Engineer: The target is the Veg protein from Eubacteriales. The site spans its strands and loops, along with part of a helix, and the binder is an antibody Fv.

Target sequence: MAVQQADINRVRASVSGQLGNKVMIQLDRGRNRVDIQEGVIKGAYPSVFTILVDDENEKNPPQLLSFSYADVLTRDIRMKLC

Starting Fv: VH: QVQLQQSGPRLVRPSQTLSLTCAISGDSVNSNGIAWSWIRQSPSRGLEWLGRTIYFGEWDNDYAVSVKSRITVNPDTSRNQFTLQLNSVTPEDTALYYCARTNEGSDSDAFDYWGQGTLVTVSS VL: QSALTQPASVSGSPGQSITISCTGTSSNVGSMSLVTWYQQHPDKAPKVLLYYYRYRYSGVSSRFSGSKSGNTASLTISGLQAEDQADYHCSSVASYGPYVFGGGTKLTVL

Modelled complex:
């Protein structure tokens, strides 16, 4: 699937507009494995954005995950606002 | 140990440009994921984040909406420092100005190191 | 209007526990999970106490703890001491900018 700059720019604008908002994230881990986690969009930068994911039981420290905007277009990560 | 040393004038006339410098030791201005911010404090508005520069794969700047039309924050890798320029100042820009560091590439994102503060008065 | 609302002042006696609130709005503040708490003594820069609303920064006394419920984050100081007399600030992330601060709370130890 070809990724175009116009599509990347739309994703960047969308992510930037959701800074601080809760999201449900779905990660394609391969081998038909899907990982669903709740996070908060923490930062948006020219080439990457970050999501802070907390542990549901609050016993583990939160994890910072980084993605490129292309990762959204290739569906390596899918995001839904909470 | 990271240390931030501020310098710049303490008195600026209205309509002029306020310029401050923050020199960094114990870290690099281009450290990946580290943001370098300017924050000011006044009795009427409390703490107010103004803007930052960050290198996170490439350089990026971000500014508070309230000052976005008048502010520039620039890194200087050769001198390991960053600067604030705030144009067209008015007496409402009178405040105690701080530079501060945040590791935006970590889960503990907080302003963990602060400069000593510079009280800037804007007056005729 | 501040995106984060704190009481202007609180007071307590030595040995007591006190709580300082920081309340966001659903339209302006993205998540109260990203709340950071700072302590500021007169003539000094703020010092971080808690990040991610509940984790203590290195070197911070266990007398400081944090919680959240709904749109409100709370800083609790147990075993109040004279040195706790200071201003306390909360911060978080807003949809229109990466860093917003509450108006601050002056804590008086009686």
């Amino acid at each position: 699937m070809a990724v175009q700059q116009a599509d990347i720019n739309r994703v960047r604008a969308s992510v930037s507009g959701q800074l601080g908002n809760k999201v449900m994230i779905q990660l394609d881990r391969g081998r038909n494995r899907v990982d669903i986690q709740e996070g908060v969009i923490k930062g948006a930068y020219p080439s990457v954005f970050t999501i802070l994911v907390d542990d549901e039981n609050e016993k583990n420290p939160p994890q910072l995950l980084s993605f490129s905007y292309a990762d959204v277009l290739t569906r390596d990560i899918r995001m839904k606002l909470c | 140990q990271v240390q931030l040393q501020q310098s710049g004038p303490r008195l600026v006339r209205p309509s002029q440009t306020l310029s401050l410098t923050c020199a960094i030791s114990g870290d690099s201005v281009n450290s990946n994921g580290i943001a370098w911010s300017w924050i000011r404090q006044s009795p009427s508005r409390g703490l107010e984040w103004l803007g930052r520069t960050i290198y996170f794969g490439e350089w990026d700047n971000d500014y508070a909406v309230s000052v976005k039309s008048r502010i520039t924050v620039n890194p200087d890798t050769s001198r390991n420092q960053f600067t604030l320029q705030l144009n067209s100042v008015t007496p409402e820009d009178t405040a105690l100005y701080y530079c501060a560091r945040t590791n935006e590439g970590s889960d503990s994102d907080a302003f963990d190191y602060w400069g000593q503060g510079t009280l800037v008065t804007v007056s005729s | 209007q501040s995106a984060l609302t704190q009481p202007a002042s609180v007071s307590g006696s030595p040995g007591q526990s006190i709580t300082i609130s920081c309340t966001g709005t659903s339209s302006n503040v993205g998540s109260m999970s990203l709340v950071t708490w700072y302590q500021q003594h007169p003539d000094k820069a703020p010092k971080v106490l808690l990040y991610y609303y509940r984790y203590r920064y290195s070197g911070v006394s266990s007398r400081f703890s944090g919680s959240k419920s709904g749109n409100t984050a709370s800083l609790t100081i147990s075993g109040l001491q004279a040195e706790d007399q200071a201003d306390y600030h909360c911060s978080s992330v807003a949809s229109y900018g990466p860093y917003v601060f509450g108006g601050g709370t002056k804590l008086t130890v009686l």

Analyst: All structures and binding effects here are computed predictions, not experimental findings. H: and L: mark the binder's heavy and light chains, and unprefixed residues belong to the target. Numbering is sequential along each chain. Each step is compared with the incumbent, the best design so far.

Engineer: H:Ser108, in CDR-H3, has no steady target contact. How does H:Ser108Val alter the interaction?

Analyst: The predicted interaction is enhanced, and this becomes the incumbent. Valine makes no lasting contact either, though L:Ser95 gains a hydrogen bond to the Gly17 backbone. The benefit may be indirect, perhaps through loop shape.

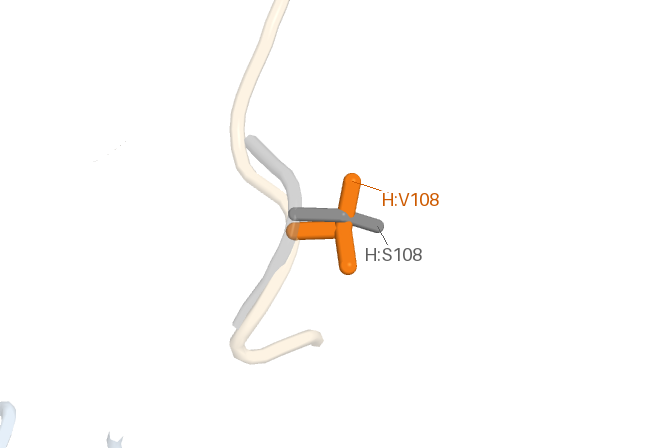
H:Ser108Val, with the old side chain gray and the new one orange; target residues, blue in close-ups, are too distant to appear. Here and below, any dashes link polar atoms that lie close in one sampled model; a bond that most other predictions lack is treated as absent in the text.

Engineer: H:Glu104 in CDR-H3 hydrogen-bonds to Tyr45 and, through its backbone, to Lys42. I only have budget for improvements. Does H:Glu104Met qualify?

Analyst: It doesn't; predicted binding falls sharply. Methionine rests against Tyr45 but makes neither bond, suggesting that this spot needs a polar, probably acidic, side chain.

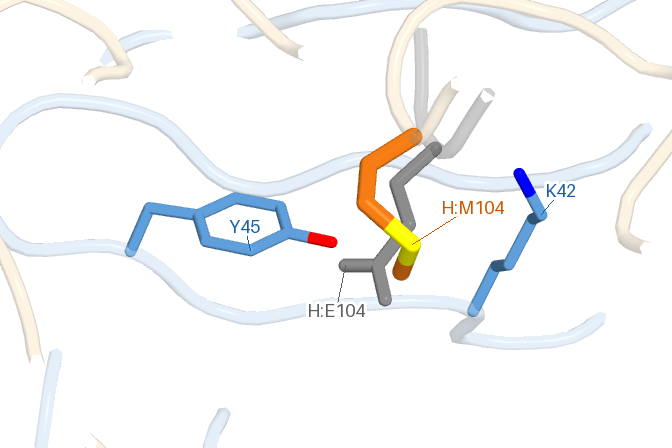
H:Glu104Met with target Lys42 and Tyr45.

Engineer: H:Asp60 in CDR-H2 forms a salt bridge with Arg12 and lies against Pro46. If I introduce H:Asp60Val, does binding go down?

Analyst: Yes, it is predicted to drop steeply. Valine keeps the Pro46 contact but loses the bridge, and new contacts elsewhere, including L:Tyr96 with Ser16, don't compensate. A hydrophobic group probably suits this charged neighbourhood poorly.

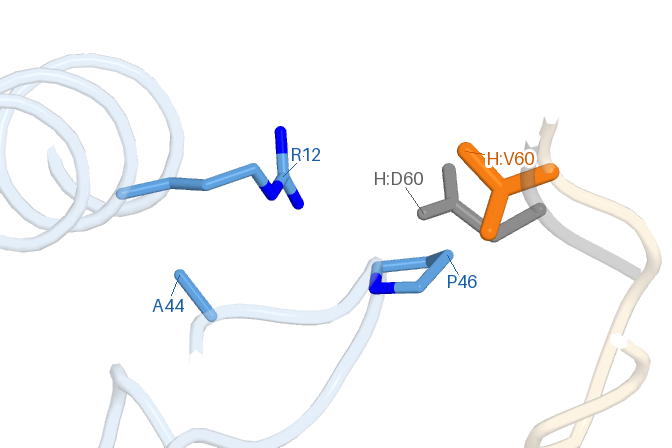
H:Asp60Val with target Arg12, Ala44 and Pro46.

Engineer: H:Ile54 in CDR-H2 touches Tyr45, H:Asp107 in CDR-H3 grazes the Pro62 region, and L:Leu34 in CDR-L1 contacts Val40 and Lys42. Is complex formation favoured or disfavoured by H:Ile54Arg/H:Asp107Ser/L:Leu34Ile?

Analyst: Disfavoured, in the prediction. The arginine hydrogen-bonds to Tyr45 and the serine to the Pro62 backbone, but the isoleucine loses Lys42. H:Phe56 also leaves Tyr45, and the Arg12 bridge breaks. The losses may outweigh the new bonds, though no single substitution can be blamed.

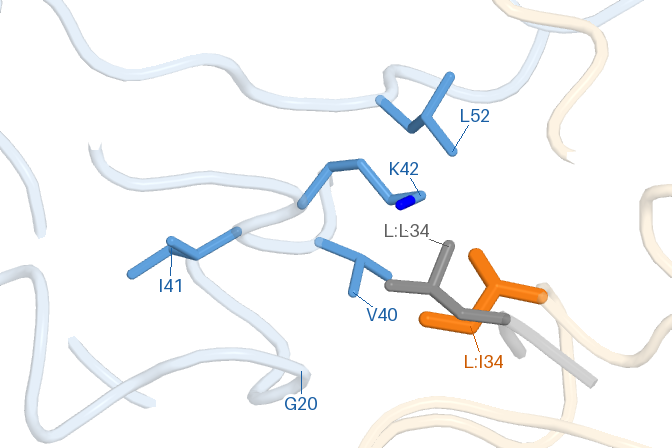
L:Leu34Ile with target Gly20, Val40, Ile41, Lys42 and Leu52.

Engineer: H:Thr102 in CDR-H3 and L:Tyr99 in CDR-L3 lack steady contacts, while L:Ala94 in CDR-L3 brushes Leu19. Is H:Thr102Ser/L:Ala94Ile/L:Tyr99Thr likely to gain or lose affinity?

Analyst: Likely neither; predicted affinity holds, and the incumbent stays. The replacements are just as peripheral. Elsewhere, hydrogen bonds to the Leu64 and Asp55 backbones appear while the Arg12 bridge and a bond to Lys42 go, possibly an even trade.

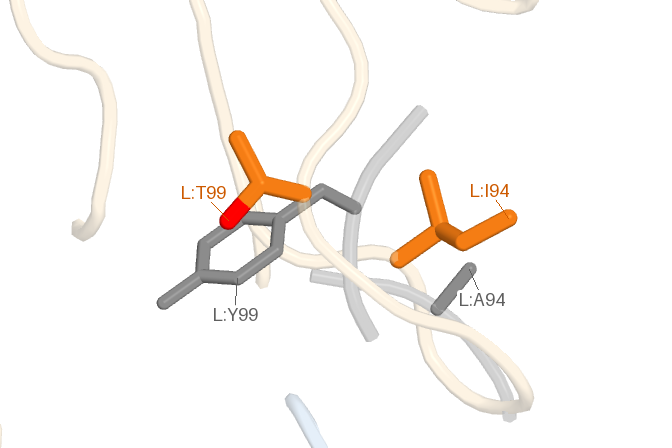
L:Ala94Ile/L:Tyr99Thr, with no target residue near enough to draw.

Engineer: H:Asp107 only skims Leu52, Pro61, Pro62 and Leu64. What does H:Asp107Phe do to the interaction?

Analyst: It enhances the modelled interaction and is carried forward. The ring settles on Pro62, plausibly suiting that nonpolar patch. H:Phe56 gains Val48 and L:Leu34 trades Val40 for Leu52, although the Arg12 bridge and a backbone bond to Gly20 are lost.

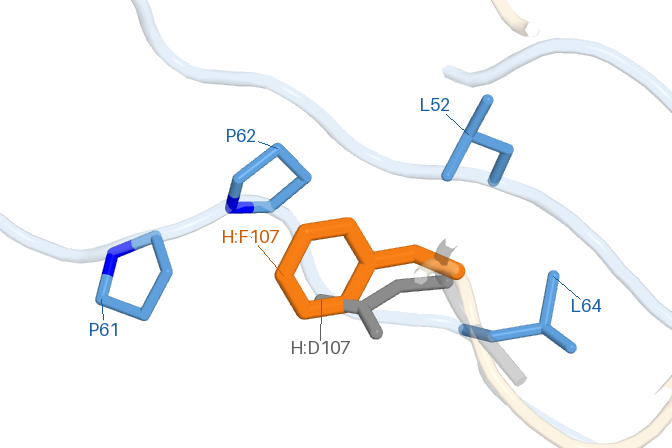
H:Asp107Phe with target Leu52, Pro61, Pro62 and Leu64.

Engineer: H:Asn30 in CDR-H1 has no stable partner on the target. Does H:Asn30Ser earn a place in my budget?

Analyst: It doesn't; computed binding is flat. Serine doesn't engage the target either, which probably explains the indifference.

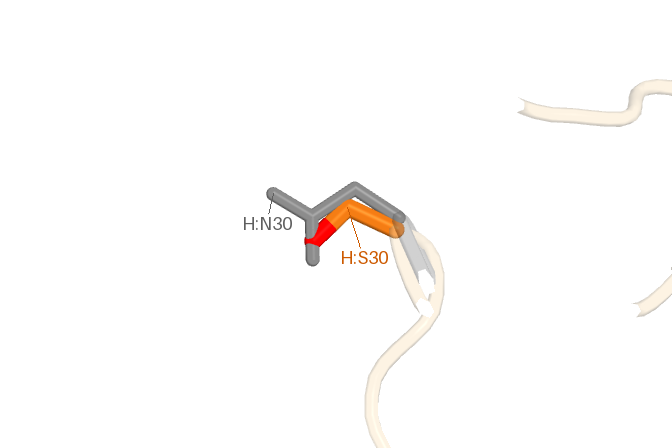
H:Asn30Ser, with no target residue within drawing range.

Engineer: L:Tyr52 in CDR-L2 lies against Leu52, Asp54 and Pro62, and hydrogen-bonds to Asp54. Does binding go down with L:Tyr52Lys?

Analyst: Yes, predicted binding drops. Lysine forms a salt bridge with Asp54 and still reaches Pro62, but gives up Leu52. The ring's broad packing seems worth more than the added charge pair.

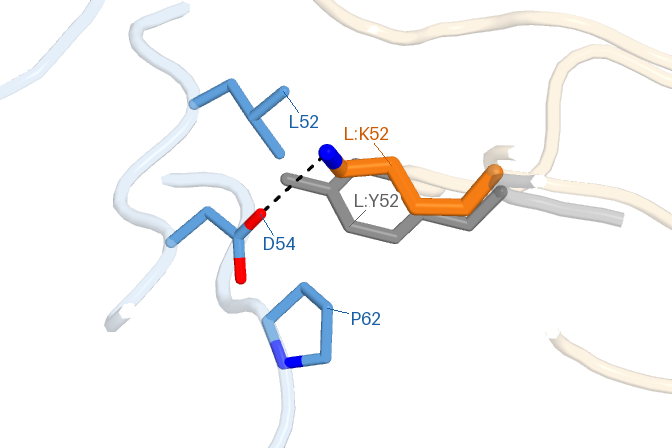
L:Tyr52Lys with target Leu52, Asp54 and Pro62.

Engineer: H:Asp109 in CDR-H3 sits against Lys42 in a salt bridge. Does H:Asp109Gly favour or disfavour the complex?

Analyst: The complex is predicted to be strongly disfavoured. Glycine makes no steady contact, and H:Glu104 loses its backbone bond to Lys42 too. The missing charge pair is the likely cause, perhaps compounded by a looser loop.

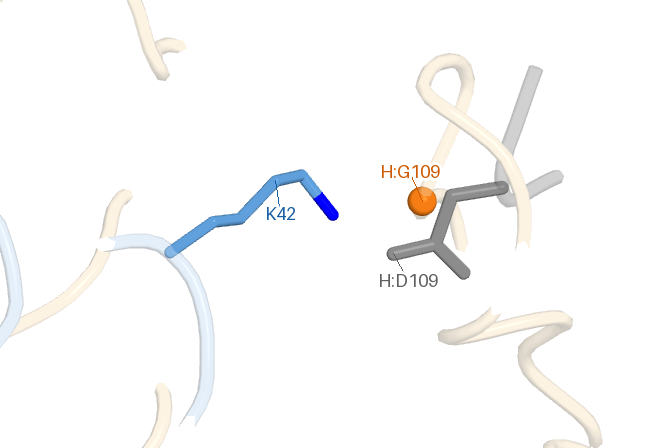
H:Asp109Gly with target Lys42.

Engineer: H:Phe107 rests on Pro62. Assess whether H:Phe107Tyr gains or loses affinity.

Analyst: Probably neither; affinity is expected to hold, so phenylalanine stays. Tyrosine covers Pro62 as well, and its hydroxyl apparently adds little.

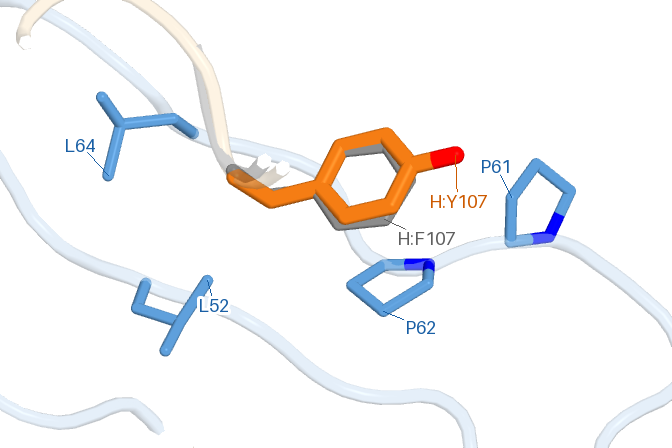
H:Phe107Tyr with target Leu52, Pro61, Pro62 and Leu64.

Engineer: L:Tyr53 in CDR-L2 has no persistent contact in the incumbent. How does L:Tyr53Arg change the interaction?

Analyst: The predicted interaction is diminished. Arginine pairs with Asp54, but the binder shifts. CDR-L1 gains contacts with Gly20 and Val40, while CDR-H2 loses Ser47, Val48 and Thr50. The new bridge may come at the expense of heavy-chain packing.

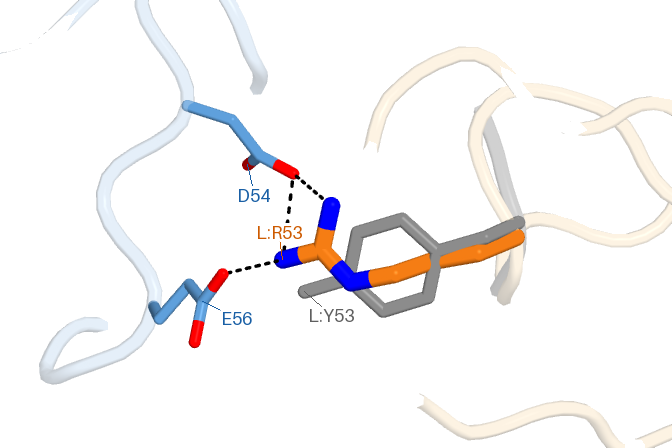
L:Tyr53Arg with target Asp54 and Glu56, the old binder laid onto the new pose.

Engineer: H:Phe107 contacts Pro62, whereas H:Ala110 in CDR-H3 and L:Val29 in CDR-L1 have no steady partners. Does H:Phe107Asp/H:Ala110Gly/L:Val29Asn qualify for my budget?

Analyst: It qualifies; predicted binding rises, making this the incumbent. The pose shifts, and L:Asn29 hydrogen-bonds to Asn21 and the backbones of Lys22 and Cys82. H:Asp107 touches Gln63 and bonds to the Leu64 backbone, H:Gly110 makes no stable contact, and the Arg12 bridge returns. The added polar bonds plausibly outweigh the lost ring packing, but the credit belongs to the set.

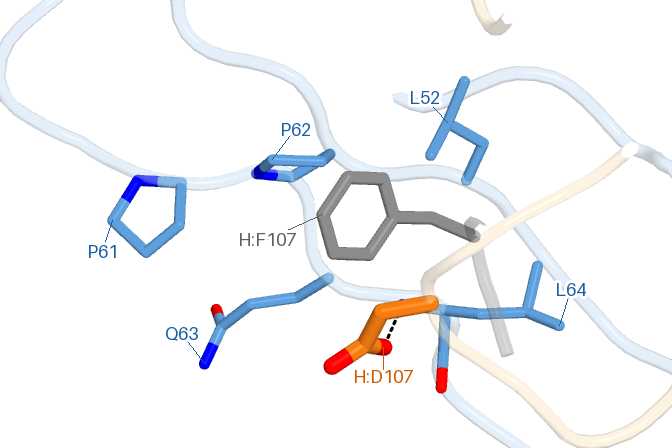
H:Phe107Asp with target Leu52, Pro61, Pro62, Gln63 and Leu64.

Engineer: H:Arg52 in CDR-H2 grazes Ala44 and Tyr45, and framework L:Tyr51 has no steady contact. L:Arg54 in CDR-L2 bridges to Asp54 and bonds to the Asp55 and Glu56 backbones. If I introduce H:Arg52Asn/L:Tyr51Trp/L:Arg54Tyr, does binding fall?

Analyst: Yes, the predicted drop is large. Tryptophan reaches Pro62, but neither other replacement engages the target, and CDR-L1 loses bonds to Leu19 and Asn21. Removing arginine from beside the acidic loop is a plausible cause, though its effect isn't isolated.

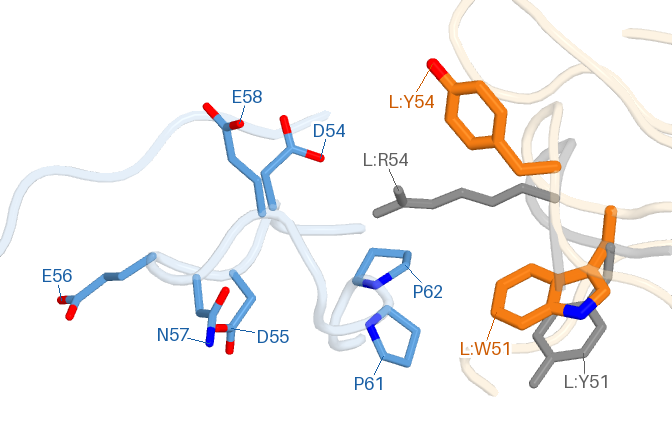
L:Arg54Tyr/L:Tyr51Trp with target Asp54 through Glu58, Pro61 and Pro62.

Engineer: H:Asp60 contacts Arg12 and Pro46, H:Ser106 in CDR-H3 brushes Leu64, and L:Gly30 in CDR-L1 shares a backbone hydrogen bond with Gly20. Is complex formation favoured or disfavoured by H:Asp60Trp/H:Ser106Tyr/L:Gly30Asp?

Analyst: Heavily disfavoured, as modelled. Tryptophan lies on Tyr45 and Pro46 without the Arg12 bridge, and H:Tyr106 hardly reaches Leu64. L:Asp30 keeps the Gly20 bond and touches Lys22, but L:Asn28 loses its bonds to Leu19 and Asn21. This echoes H:Asp60Val, although the other substitutions may contribute.

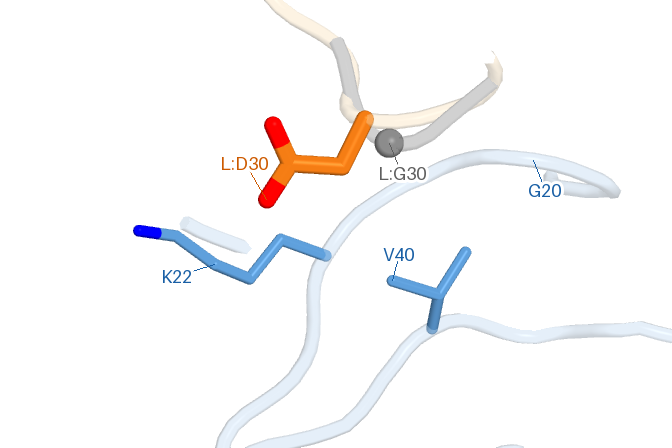
L:Gly30Asp with target Gly20, Lys22 and Val40.

Engineer: H:Ser106 makes only that glancing contact with Leu64. Would H:Ser106Asp gain or lose affinity?

Analyst: Likely neither; computed affinity holds, and serine stays. Aspartate is equally marginal, so its charge seems to find no partner.

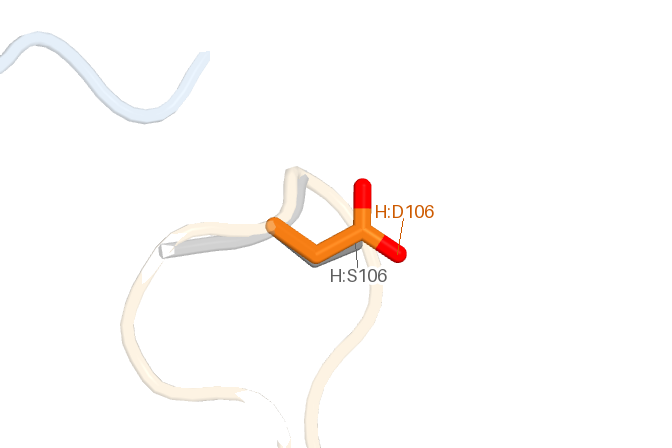
H:Ser106Asp, with no target residue close enough to show.

Engineer: L:Ser33 in CDR-L1 lightly touches Val40 and Leu52. State how L:Ser33Trp alters the interaction.

Analyst: It leaves the predicted interaction about the same and isn't kept. Tryptophan spreads over Val40, Asp54 and Glu56; the contacts don't explain why that brings no benefit.

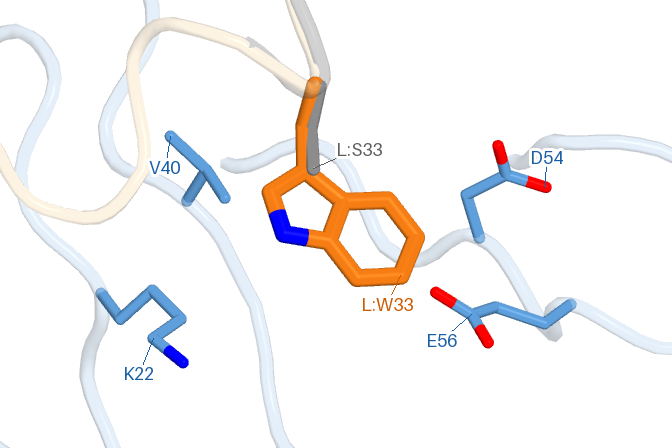
L:Ser33Trp with target Lys22, Val40, Asp54 and Glu56.

Engineer: L:Tyr55 in CDR-L2 hydrogen-bonds to Asp54 and leans on it and Pro62. Does L:Tyr55Arg qualify as an improvement?

Analyst: It doesn't; predicted binding is flat. Arginine bridges to Asp54, bonds to the Asn60 backbone and lies along Pro61 and Pro62. Both side chains combine polar bonding with packing, apparently to similar effect.

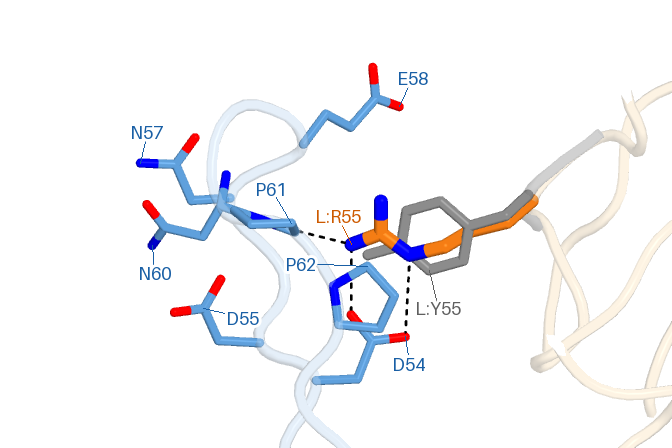
L:Tyr55Arg with target residues including Asp54, Asn60, Pro61 and Pro62.

Engineer: Which design ranks highest overall?

Analyst: The incumbent from the H:Phe107Asp/H:Ala110Gly/L:Val29Asn step. It is predicted to bind far better than the start, with a confidently modelled interface. Since H:Asp107 is restored, its net substitutions are H:Ser108Val/H:Ala110Gly/L:Val29Asn.

Final Fv: VH: QVQLQQSGPRLVRPSQTLSLTCAISGDSVNSNGIAWSWIRQSPSRGLEWLGRTIYFGEWDNDYAVSVKSRITVNPDTSRNQFTLQLNSVTPEDTALYYCARTNEGSDVDGFDYWGQGTLVTVSS VL: QSALTQPASVSGSPGQSITISCTGTSSNNGSMSLVTWYQQHPDKAPKVLLYYYRYRYSGVSSRFSGSKSGNTASLTISGLQAEDQADYHCSSVASYGPYVFGGGTKLTVL

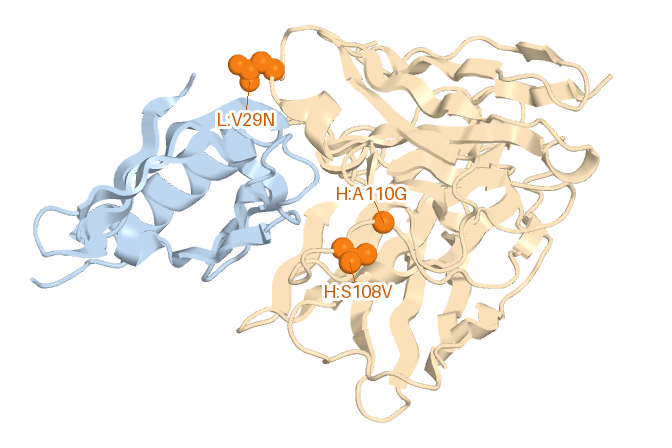
The whole final complex, target pale blue and binder pale orange, with side chains that differ from the start as orange spheres.

Engineer: So what does this target want from a binder?

Analyst: On the heavy chain, the predictions favour acidic side chains: H:Glu104 and H:Asp109 around Lys42 and Tyr45, and H:Asp60 near Arg12 and Pro46. They also prefer valine to serine at H:108, despite its lack of direct contact. H:107 accepts an aromatic ring on Pro62, or aspartate in the shifted pose that comes with H:Gly110 and L:Asn29.

On the light chain, they favour aromatic L:Tyr52 over Leu52 and Pro62. Combined substitutions suggest, less directly, keeping L:Arg54 against the acidic loop and CDR-L1 hydrogen bonds along Leu19 to Lys22. L:55 takes tyrosine or arginine.

They argue against replacing the key acids with hydrophobic residues or glycine, and against sacrificing packing for another salt bridge to Asp54. Extra bulk or charge at the rim brings no predicted gain in itself.